The target is a DUF7768 domain-containing protein.

Target sequence: MKIVQIESPFSPSNGKTVEENIEYARKAVKAVLLSGFTPFASHLLYTQDGVLDDDIPSERKLGIEAGFEFYRQRRVDECWIYTENGVSSGMIAGIECALENGIPLVFASVEIQGADYHTPKVLEVISRLSDHHKKLFAVASNKPRPPSI

Starting antibody Fv, numbered sequentially along each chain: VH: DVQLQESGPSLVKPSQTLSLTCSVTGDSSSSAQGSWIRKFPGNRLEYMGYVLFNGNTYYNPSLKSRISITRDTSKNQYYLDLNSVTTEDTATYYCANVVLDYWGQGTLVTVSA VL: DIVLTQSPATLSVTPGNSVSLSCRASQSIGRDLHWYQQKSHESPRLLIKYANELMSGIPSRFSGSGSGTDFTLSINSVETEDFGMYFCQQADELPLTFGGGTKLEIK

Backbone model:
Amino acid sequence: MKIVQIESPFSPSNGKTVEENIEYARKAVKAVLLSGFTPFASHLLYTQDGVLDDDIPSERKLGIEAGFEFYRQRRVDECWIYTENGVSSGMIAGIECALENGIPLVFASVEIQGADYHTPKVLEVISRLSDHHKKLFAVASNKPRPPSI
Amino acid sequence: DVQLQESGPSLVKPSQTLSLTCSVTGDSSSSAQGSWIRKFPGNRLEYMGYVLFNGNTYYNPSLKSRISITRDTSKNQYYLDLNSVTTEDTATYYCANVVLDYWGQGTLVTVSA
Amino acid sequence: DIVLTQSPATLSVTPGNSVSLSCRASQSIGRDLHWYQQKSHESPRLLIKYANELMSGIPSRFSGSGSGTDFTLSINSVETEDFGMYFCQQADELPLTFGGGTKLEIK
């Protein structure tokens, strides 16, 4: 069973609140589970009450770096990218970390199943990668995301 | 700063293939990827499609199978081929980055006998 | 395809006055709407991204508003350099589409 890291926005962006981004990320977690894969969403886990405060810069950094360790240690099989609520700098950093560590990228959707996921927000992700990571992306698989159940 | 420059013929005969080159330069622009857009007489803009650095493409269905967009990563260039042109393809052709933040100067291509 | 309808087609204004340009989408596009300026013999210049995000180097007299299907570009105290064509562009789905344009001209 594949273990997947979910990349989606957390901080407010594109007119979305933190609460709306949490709800969106939970839908992504559900979709991955129903597809028969094991999801991990570090931005949902580490930002819970009593864990880390994302509004404190040192704690935000700690949570982000802890999430990156799953890529560095290759404890996840794929990086699944959900852009329907927007594209954040934290998402770009996570995607770059996945690329640096040879973790395949999958562009996925909560609302659209089984399609080659061509959207303007996917283009935004690709355009915001550094030149180094664009080259790494060029060798990555671009297979369509498997259908959700 | 990223710079985009279109090059190619300004005159093409009907039924021929229109071929254009976009050259990409600048500090953050070593990627051979981008979009093509054209502007018809009368100010109508049409998005034609893109090629990504990994070679993945998208083509506007309005162009059907006439369009091909390719790239050469070693030259930092990407290309437009539009087959079987007619006078209706007379337009100013622009290249731009994939999200249309930066545009080239444009090149007028006239299709006439 | 998402159709963008711009109005008016031509807007005549005396420099110093303020104007608003309209763009309407055939379906909801959230805030995924960009505004471009194109002067004669020039390429389009991005003014505003995501309905209201003013690009670096664009004068503060430009502003954008709206979401869903109804969007507005506002120019406070028009200057002579502002005359030209204005296009909206949706970034919600492919193919990207543009409005028919509004020509801003001197009265």

All structures and binding outcomes described here are computed predictions, not measurements.

## Variant 1

What happens with heavy Asn56Gln, heavy Val99Thr and light Leu94Phe?

The variant ranks far lower than its parent, the starting design, and has no reliable pose. In the parent, heavy Val99 in CDR-H3 rests against target Leu123, Glu124 and Ser127, light Leu94 in CDR-L3 meets target His118 and Pro120, and heavy Asn56 grazes target Asn142. A polar threonine or bulky phenylalanine may disturb the packing.

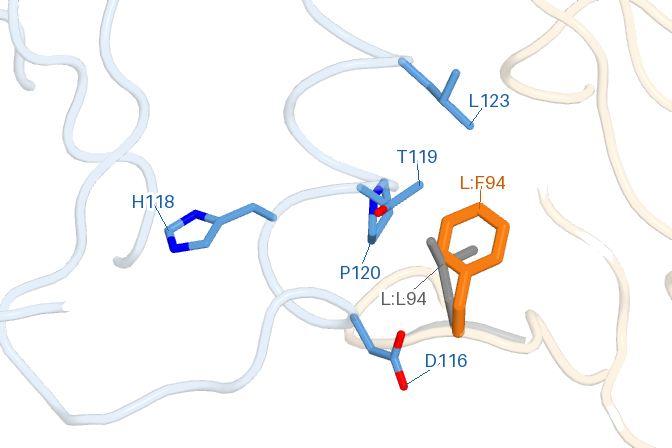
Light Leu94Phe near target His118 and Pro120, with the old side chain gray, the new one orange and target residues blue. Each close-up shows one of several predicted models, with close polar atoms joined by dashes; some don't hold up in repeat predictions, and the text doesn't count them.

## Variant 2

How do heavy Asn54Met, heavy Val99Tyr and light Asp92Met fare?

Predicted affinity decreases sharply. The parent's heavy Asn54, in CDR-H2, lies against target Ala138, while light Asp92 only brushes target Pro120. Tyrosine may be too large for the place heavy Val99 fills along the target helix, but no dependable pose confirms this.

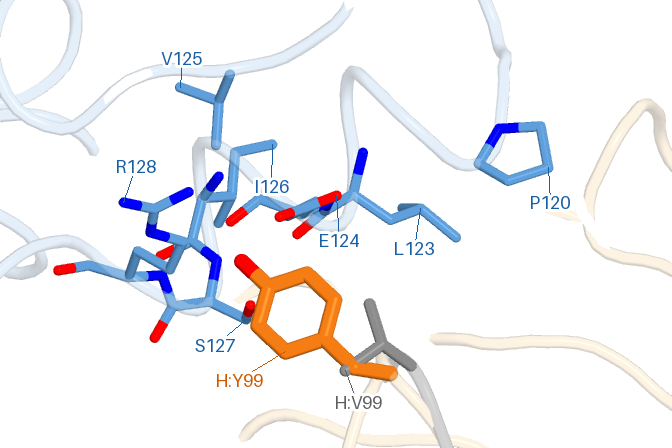
Heavy Val99Tyr, overlaid on the parent's pose, beside target Leu123, Glu124 and Ser127.

## Variant 3

What follows from heavy Ser31Leu, heavy Gln33Lys and light Leu94Pro?

They are predicted to destabilize the complex greatly, leaving its geometry uncertain. Both original CDR-H1 residues lightly touch target Lys134, which could repel an incoming lysine. Proline may also reshape CDR-L3 where light Leu94 meets target His118 and Pro120.

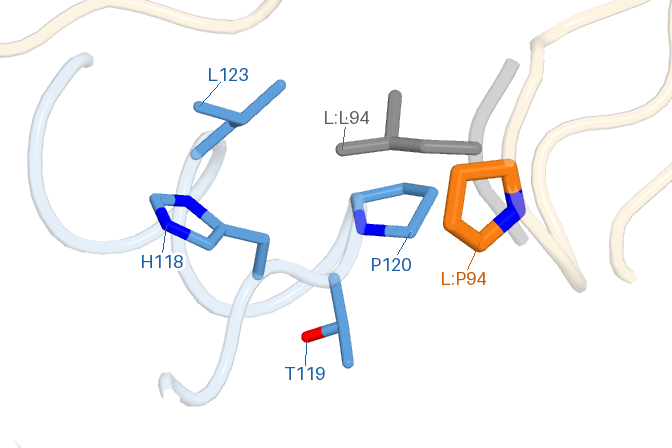
Light Leu94Pro, overlaid on the parent's pose, near target His118 and Pro120.

## Variant 4

Where does a variant with heavy Ser30Thr and heavy Tyr50Asn rank?

It ranks far lower and cannot be placed with confidence. In the parent, heavy Ser30 in CDR-H1 hydrogen-bonds to target Asp131, and heavy Tyr50 in CDR-H2 leans on target Leu123. Threonine keeps a hydroxyl, so losing the aromatic ring seems the likelier cause, though neither edit is tested alone.

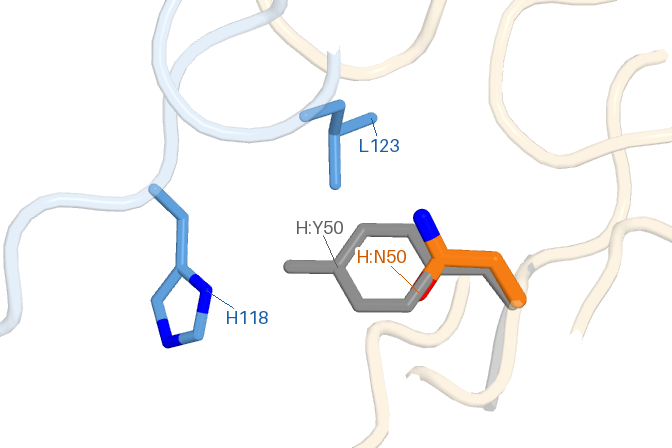
Heavy Tyr50Asn, overlaid on the parent's pose, with target His118 and Leu123.

## Variant 5

What do heavy Asn54Asp and light Tyr50Arg do to the complex?

The pair is predicted to destabilize it severely, and no clear pose emerges. Light Tyr50, in CDR-L2, originally hydrogen-bonds to target Glu124. Arginine complements that charge but may have the wrong shape, while aspartate at heavy 54 would bring a charge beside nonpolar target Ala138.

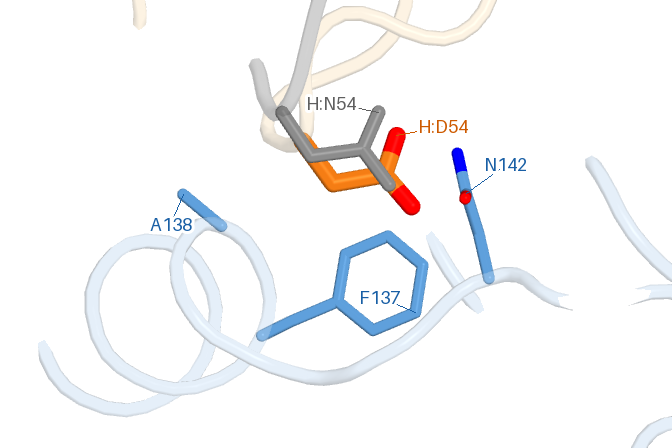
Heavy Asn54Asp, overlaid on the parent's pose, near target Phe137, Ala138 and Asn142.

## Variant 6

How does predicted affinity respond to heavy Ser29Thr, heavy Asp101Glu and light Arg31Tyr?

Predicted affinity increases, and this variant becomes the parent. In CDR-L1, light Arg31 only grazes target Asn14, whereas the tyrosine settles against target Asn14 and Gly15, perhaps because a flat ring suits this loop. Heavy Thr29 gains slight contact with target Asp131 and Lys135, and the unedited heavy Asn54 gains a hydrogen bond to target Ser141. Heavy 101 makes no lasting contact before or after. No single edit can take the credit.

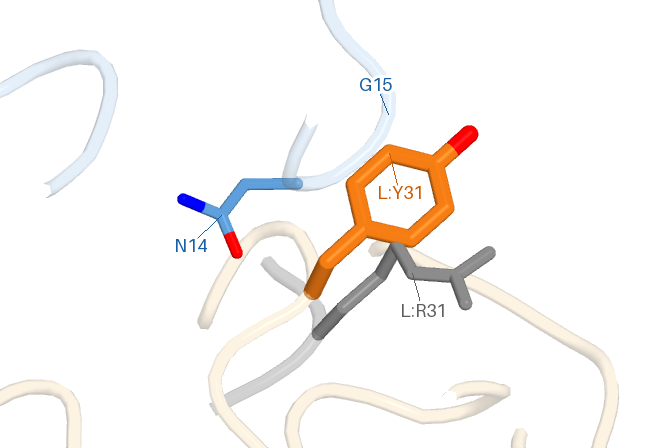
Light Arg31Tyr beside target Asn14 and Gly15.

## Variant 7

What is the effect of heavy Val99Leu with light Tyr50Gln?

The variant ranks far lower than the parent. Heavy Leu99 still meets target Leu123 and Glu124 but loses Ser127. Light Gln50 gives up tyrosine's hydrogen bond and packing with target Glu124, and merely brushes target Asn14. Heavy Leu52 and Phe53 gain packing elsewhere, apparently too little to compensate.

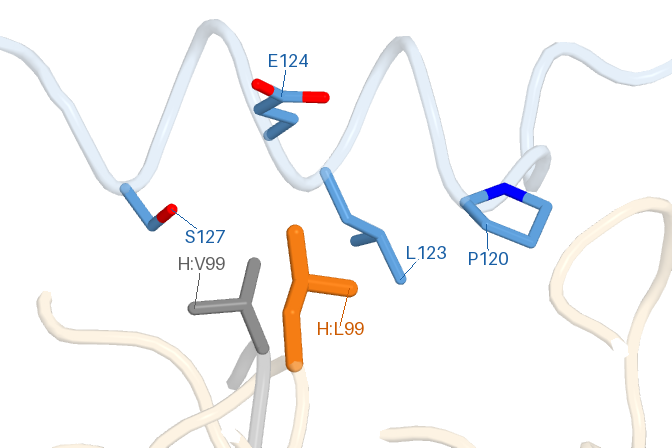
Heavy Val99Leu among target Pro120, Leu123, Glu124 and Ser127.

## Variant 8

How does the design fare with heavy Asn56Gln and light Asp92Lys?

It ranks higher, and both edits are carried forward. Heavy 56 in CDR-H2 goes from no stable contact to a faint one with target His118, while light 92 in CDR-L3 still just grazes target Pro120. These contacts explain little. The benefit may be indirect, since light Tyr50 now lies against target Asn14 and light Glu53 hydrogen-bonds to that residue's backbone.

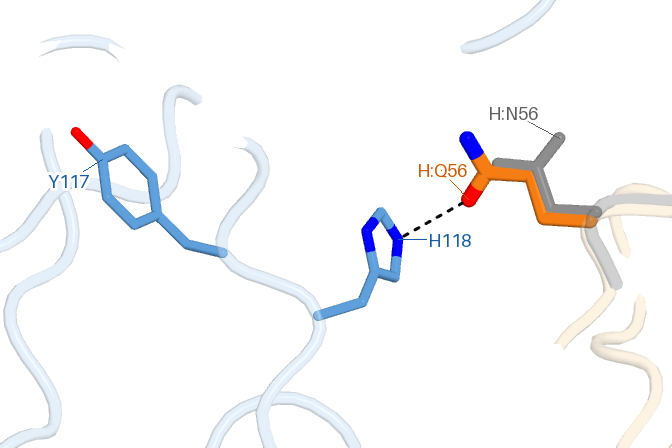
Heavy Asn56Gln near target Tyr117 and His118.

## Variant 9

What comes of heavy Ser31Asp, heavy Phe53Met and heavy Gln56Lys?

Predicted affinity is about the same, so the parent stays. Two marginal contacts grow: heavy Asp31 forms a salt bridge with target Lys134, and heavy Lys56 forms one with target Asp116 while lying along Tyr117 and His118. In CDR-H2, heavy Met53 keeps target Ala138 but trades Lys134 for Lys135. The new salt bridges may barely repay the cost of drawing charges out of water.

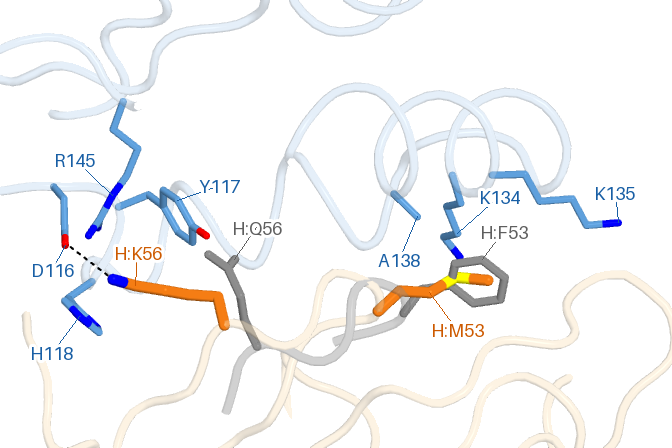
Heavy Phe53Met and Gln56Lys with target Asp116, Tyr117, His118, Lys135 and Ala138.

## Variant 10

How do light Leu94Glu and light Leu96Phe affect the complex?

They are predicted to destabilize it greatly, with no trustworthy pose. Both CDR-L3 leucines contact target Pro120 in the parent, and light Leu94 also meets target His118. Proline's nonpolar ring probably suits these aliphatic neighbors better than a carboxylate or a larger aromatic group.

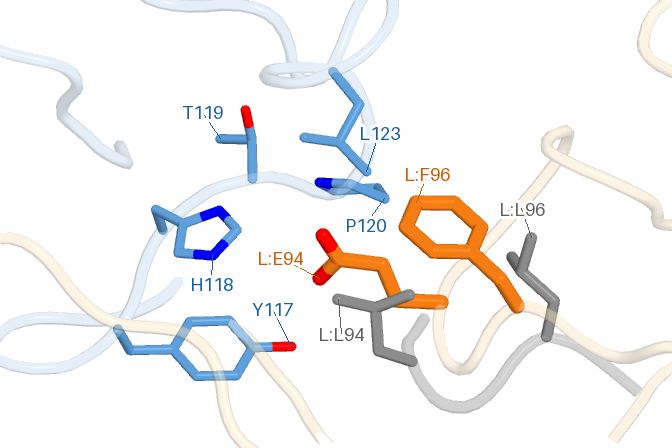
Light Leu94Glu and Leu96Phe around target His118, Thr119 and Pro120.

## Variant 11

What results from heavy Ser31Asp, heavy Gln33Ser and heavy Phe53Met?

These edits are predicted to stabilize the complex, giving a new parent. Heavy Met53 keeps phenylalanine's contacts with target Lys134 and Ala138 and adds Ile126 and Phe137. Heavy Asn54 also reaches target Phe137. Heavy Ser33 drops glutamine's faint contacts, heavy Asp31 only skims target Lys135, and light Tyr50 and Glu53 let go of target Asn14.

A smaller residue at heavy 33 may let the flexible methionine reach the hydrophobic patch. Variant 9 shares Asp31 and Met53 without the gain, but it differs at both heavy 33 and 56, so the serine's role is not isolated.

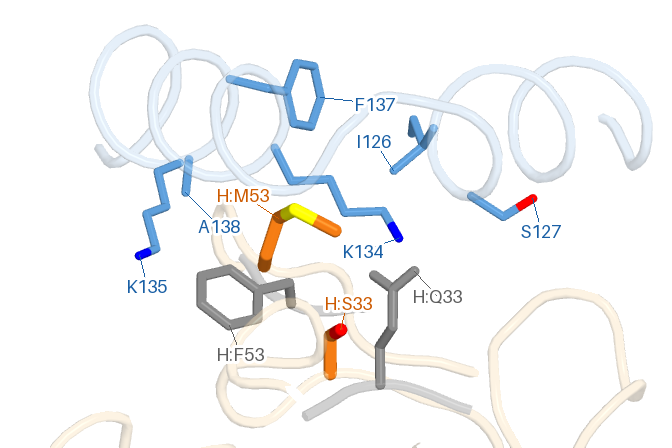
Heavy Phe53Met and Gln33Ser near target Ile126, Lys134, Phe137 and Ala138.

## Variant 12

Where do heavy Tyr50Arg, light Leu94Val and light Leu96Ser leave the design?

It ranks far lower, with its placement unresolved. In the parent, heavy Tyr50 hydrogen-bonds to target His118 and rests on Leu123, while the two light-chain leucines together cover target His118, Thr119 and Pro120. Shorter side chains probably leave gaps, and arginine is unlikely to mimic the ring.

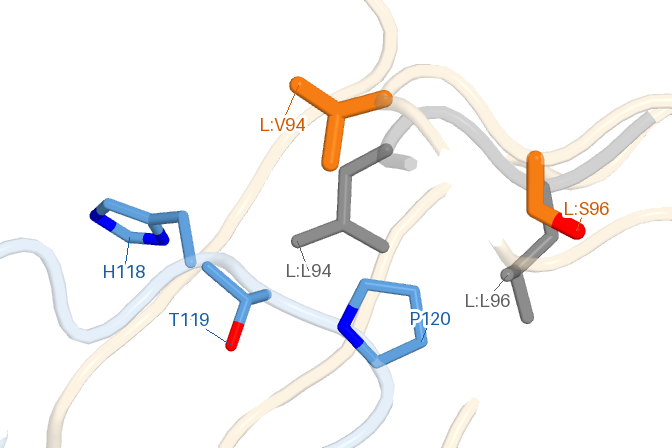
Light Leu94Val and Leu96Ser, overlaid on the parent's pose, by target His118, Thr119 and Pro120.

## Variant 13

What changes with heavy Asn54Met, heavy Gln56Lys and light Asp32Gln?

Predicted affinity decreases steeply, and the pose is uncertain. The parent's light Asp32, in CDR-L1, hydrogen-bonds to target Asn14 and forms a salt bridge with target Lys121, which neutral glutamine cannot keep. Methionine may also crowd the spot where heavy Asn54 meets target Phe137 and Ala138. Heavy Gln56 has no persistent contact to lose, and lysine there is tolerated in variant 9.

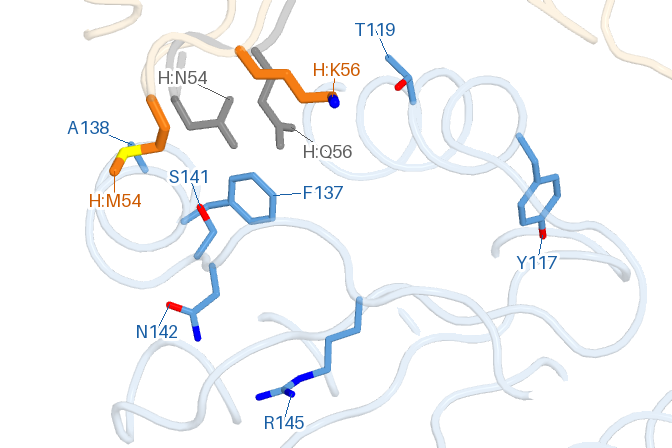
Heavy Asn54Met and Gln56Lys near target Tyr117, Phe137, Ala138 and Ser141.

## Variant 14

How does a variant with heavy Met53Phe, light Tyr31Arg and light Asp32Asn compare?

It ranks far lower than the parent and lacks a credible pose. Two edits restore starting residues, probably reducing packing at target Ile126 and Phe137 and at target Asn14 and Gly15. The third removes the charge that pairs with target Lys121. Their shares of the loss cannot be separated.

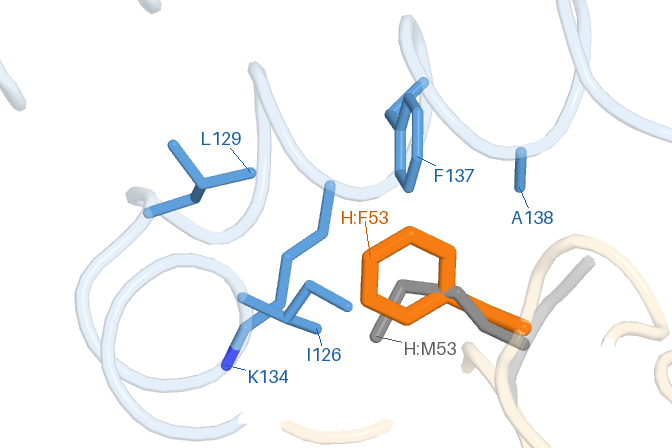
Heavy Met53Phe beside target Ile126, Lys134, Phe137 and Ala138.

## What the predictions favor

Variant 11 is the best design and ranks far higher than the start. It carries heavy Ser29Thr, Ser31Asp, Gln33Ser, Phe53Met, Asn56Gln and Asp101Glu, with light Arg31Tyr and Asp92Lys.

Final sequence: VH: DVQLQESGPSLVKPSQTLSLTCSVTGDSTSDASGSWIRKFPGNRLEYMGYVLMNGQTYYNPSLKSRISITRDTSKNQYYLDLNSVTTEDTATYYCANVVLEYWGQGTLVTVSA VL: DIVLTQSPATLSVTPGNSVSLSCRASQSIGYDLHWYQQKSHESPRLLIKYANELMSGIPSRFSGSGSGTDFTLSINSVETEDFGMYFCQQAKELPLTFGGGTKLEIK

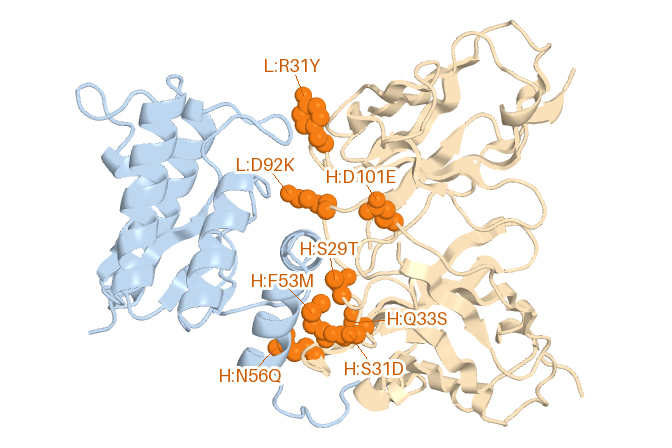
The final complex, with the target pale blue, the binder pale orange and side chains that differ from the start as orange spheres.

The predictions favor moderately sized nonpolar side chains against the target's helices. In the confidently modelled final interface, heavy Val98 and Val99 meet target Leu123, heavy Leu52 and Met53 meet target Ile126, and light Leu94 and Leu96 cover target Pro120. Heavy Met53 and the small, neutral Asn54 share target Phe137 and Ala138.

Around this core, they favor tyrosines: heavy Tyr50 at target His118 and Leu123, light Tyr50 at target Glu124, and light Tyr31 at target Asn14 and Gly15. An acidic residue at light 32 complements target Lys121.

They argue against adding bulk or polarity at heavy 99, replacing heavy Asn54, either Tyr50 or the two CDR-L3 leucines, and neutralizing light Asp32. Every variant with such an edit ranks far lower, though always alongside other edits. Preserving close packing and the existing polar pairs appears more useful than adding peripheral salt bridges.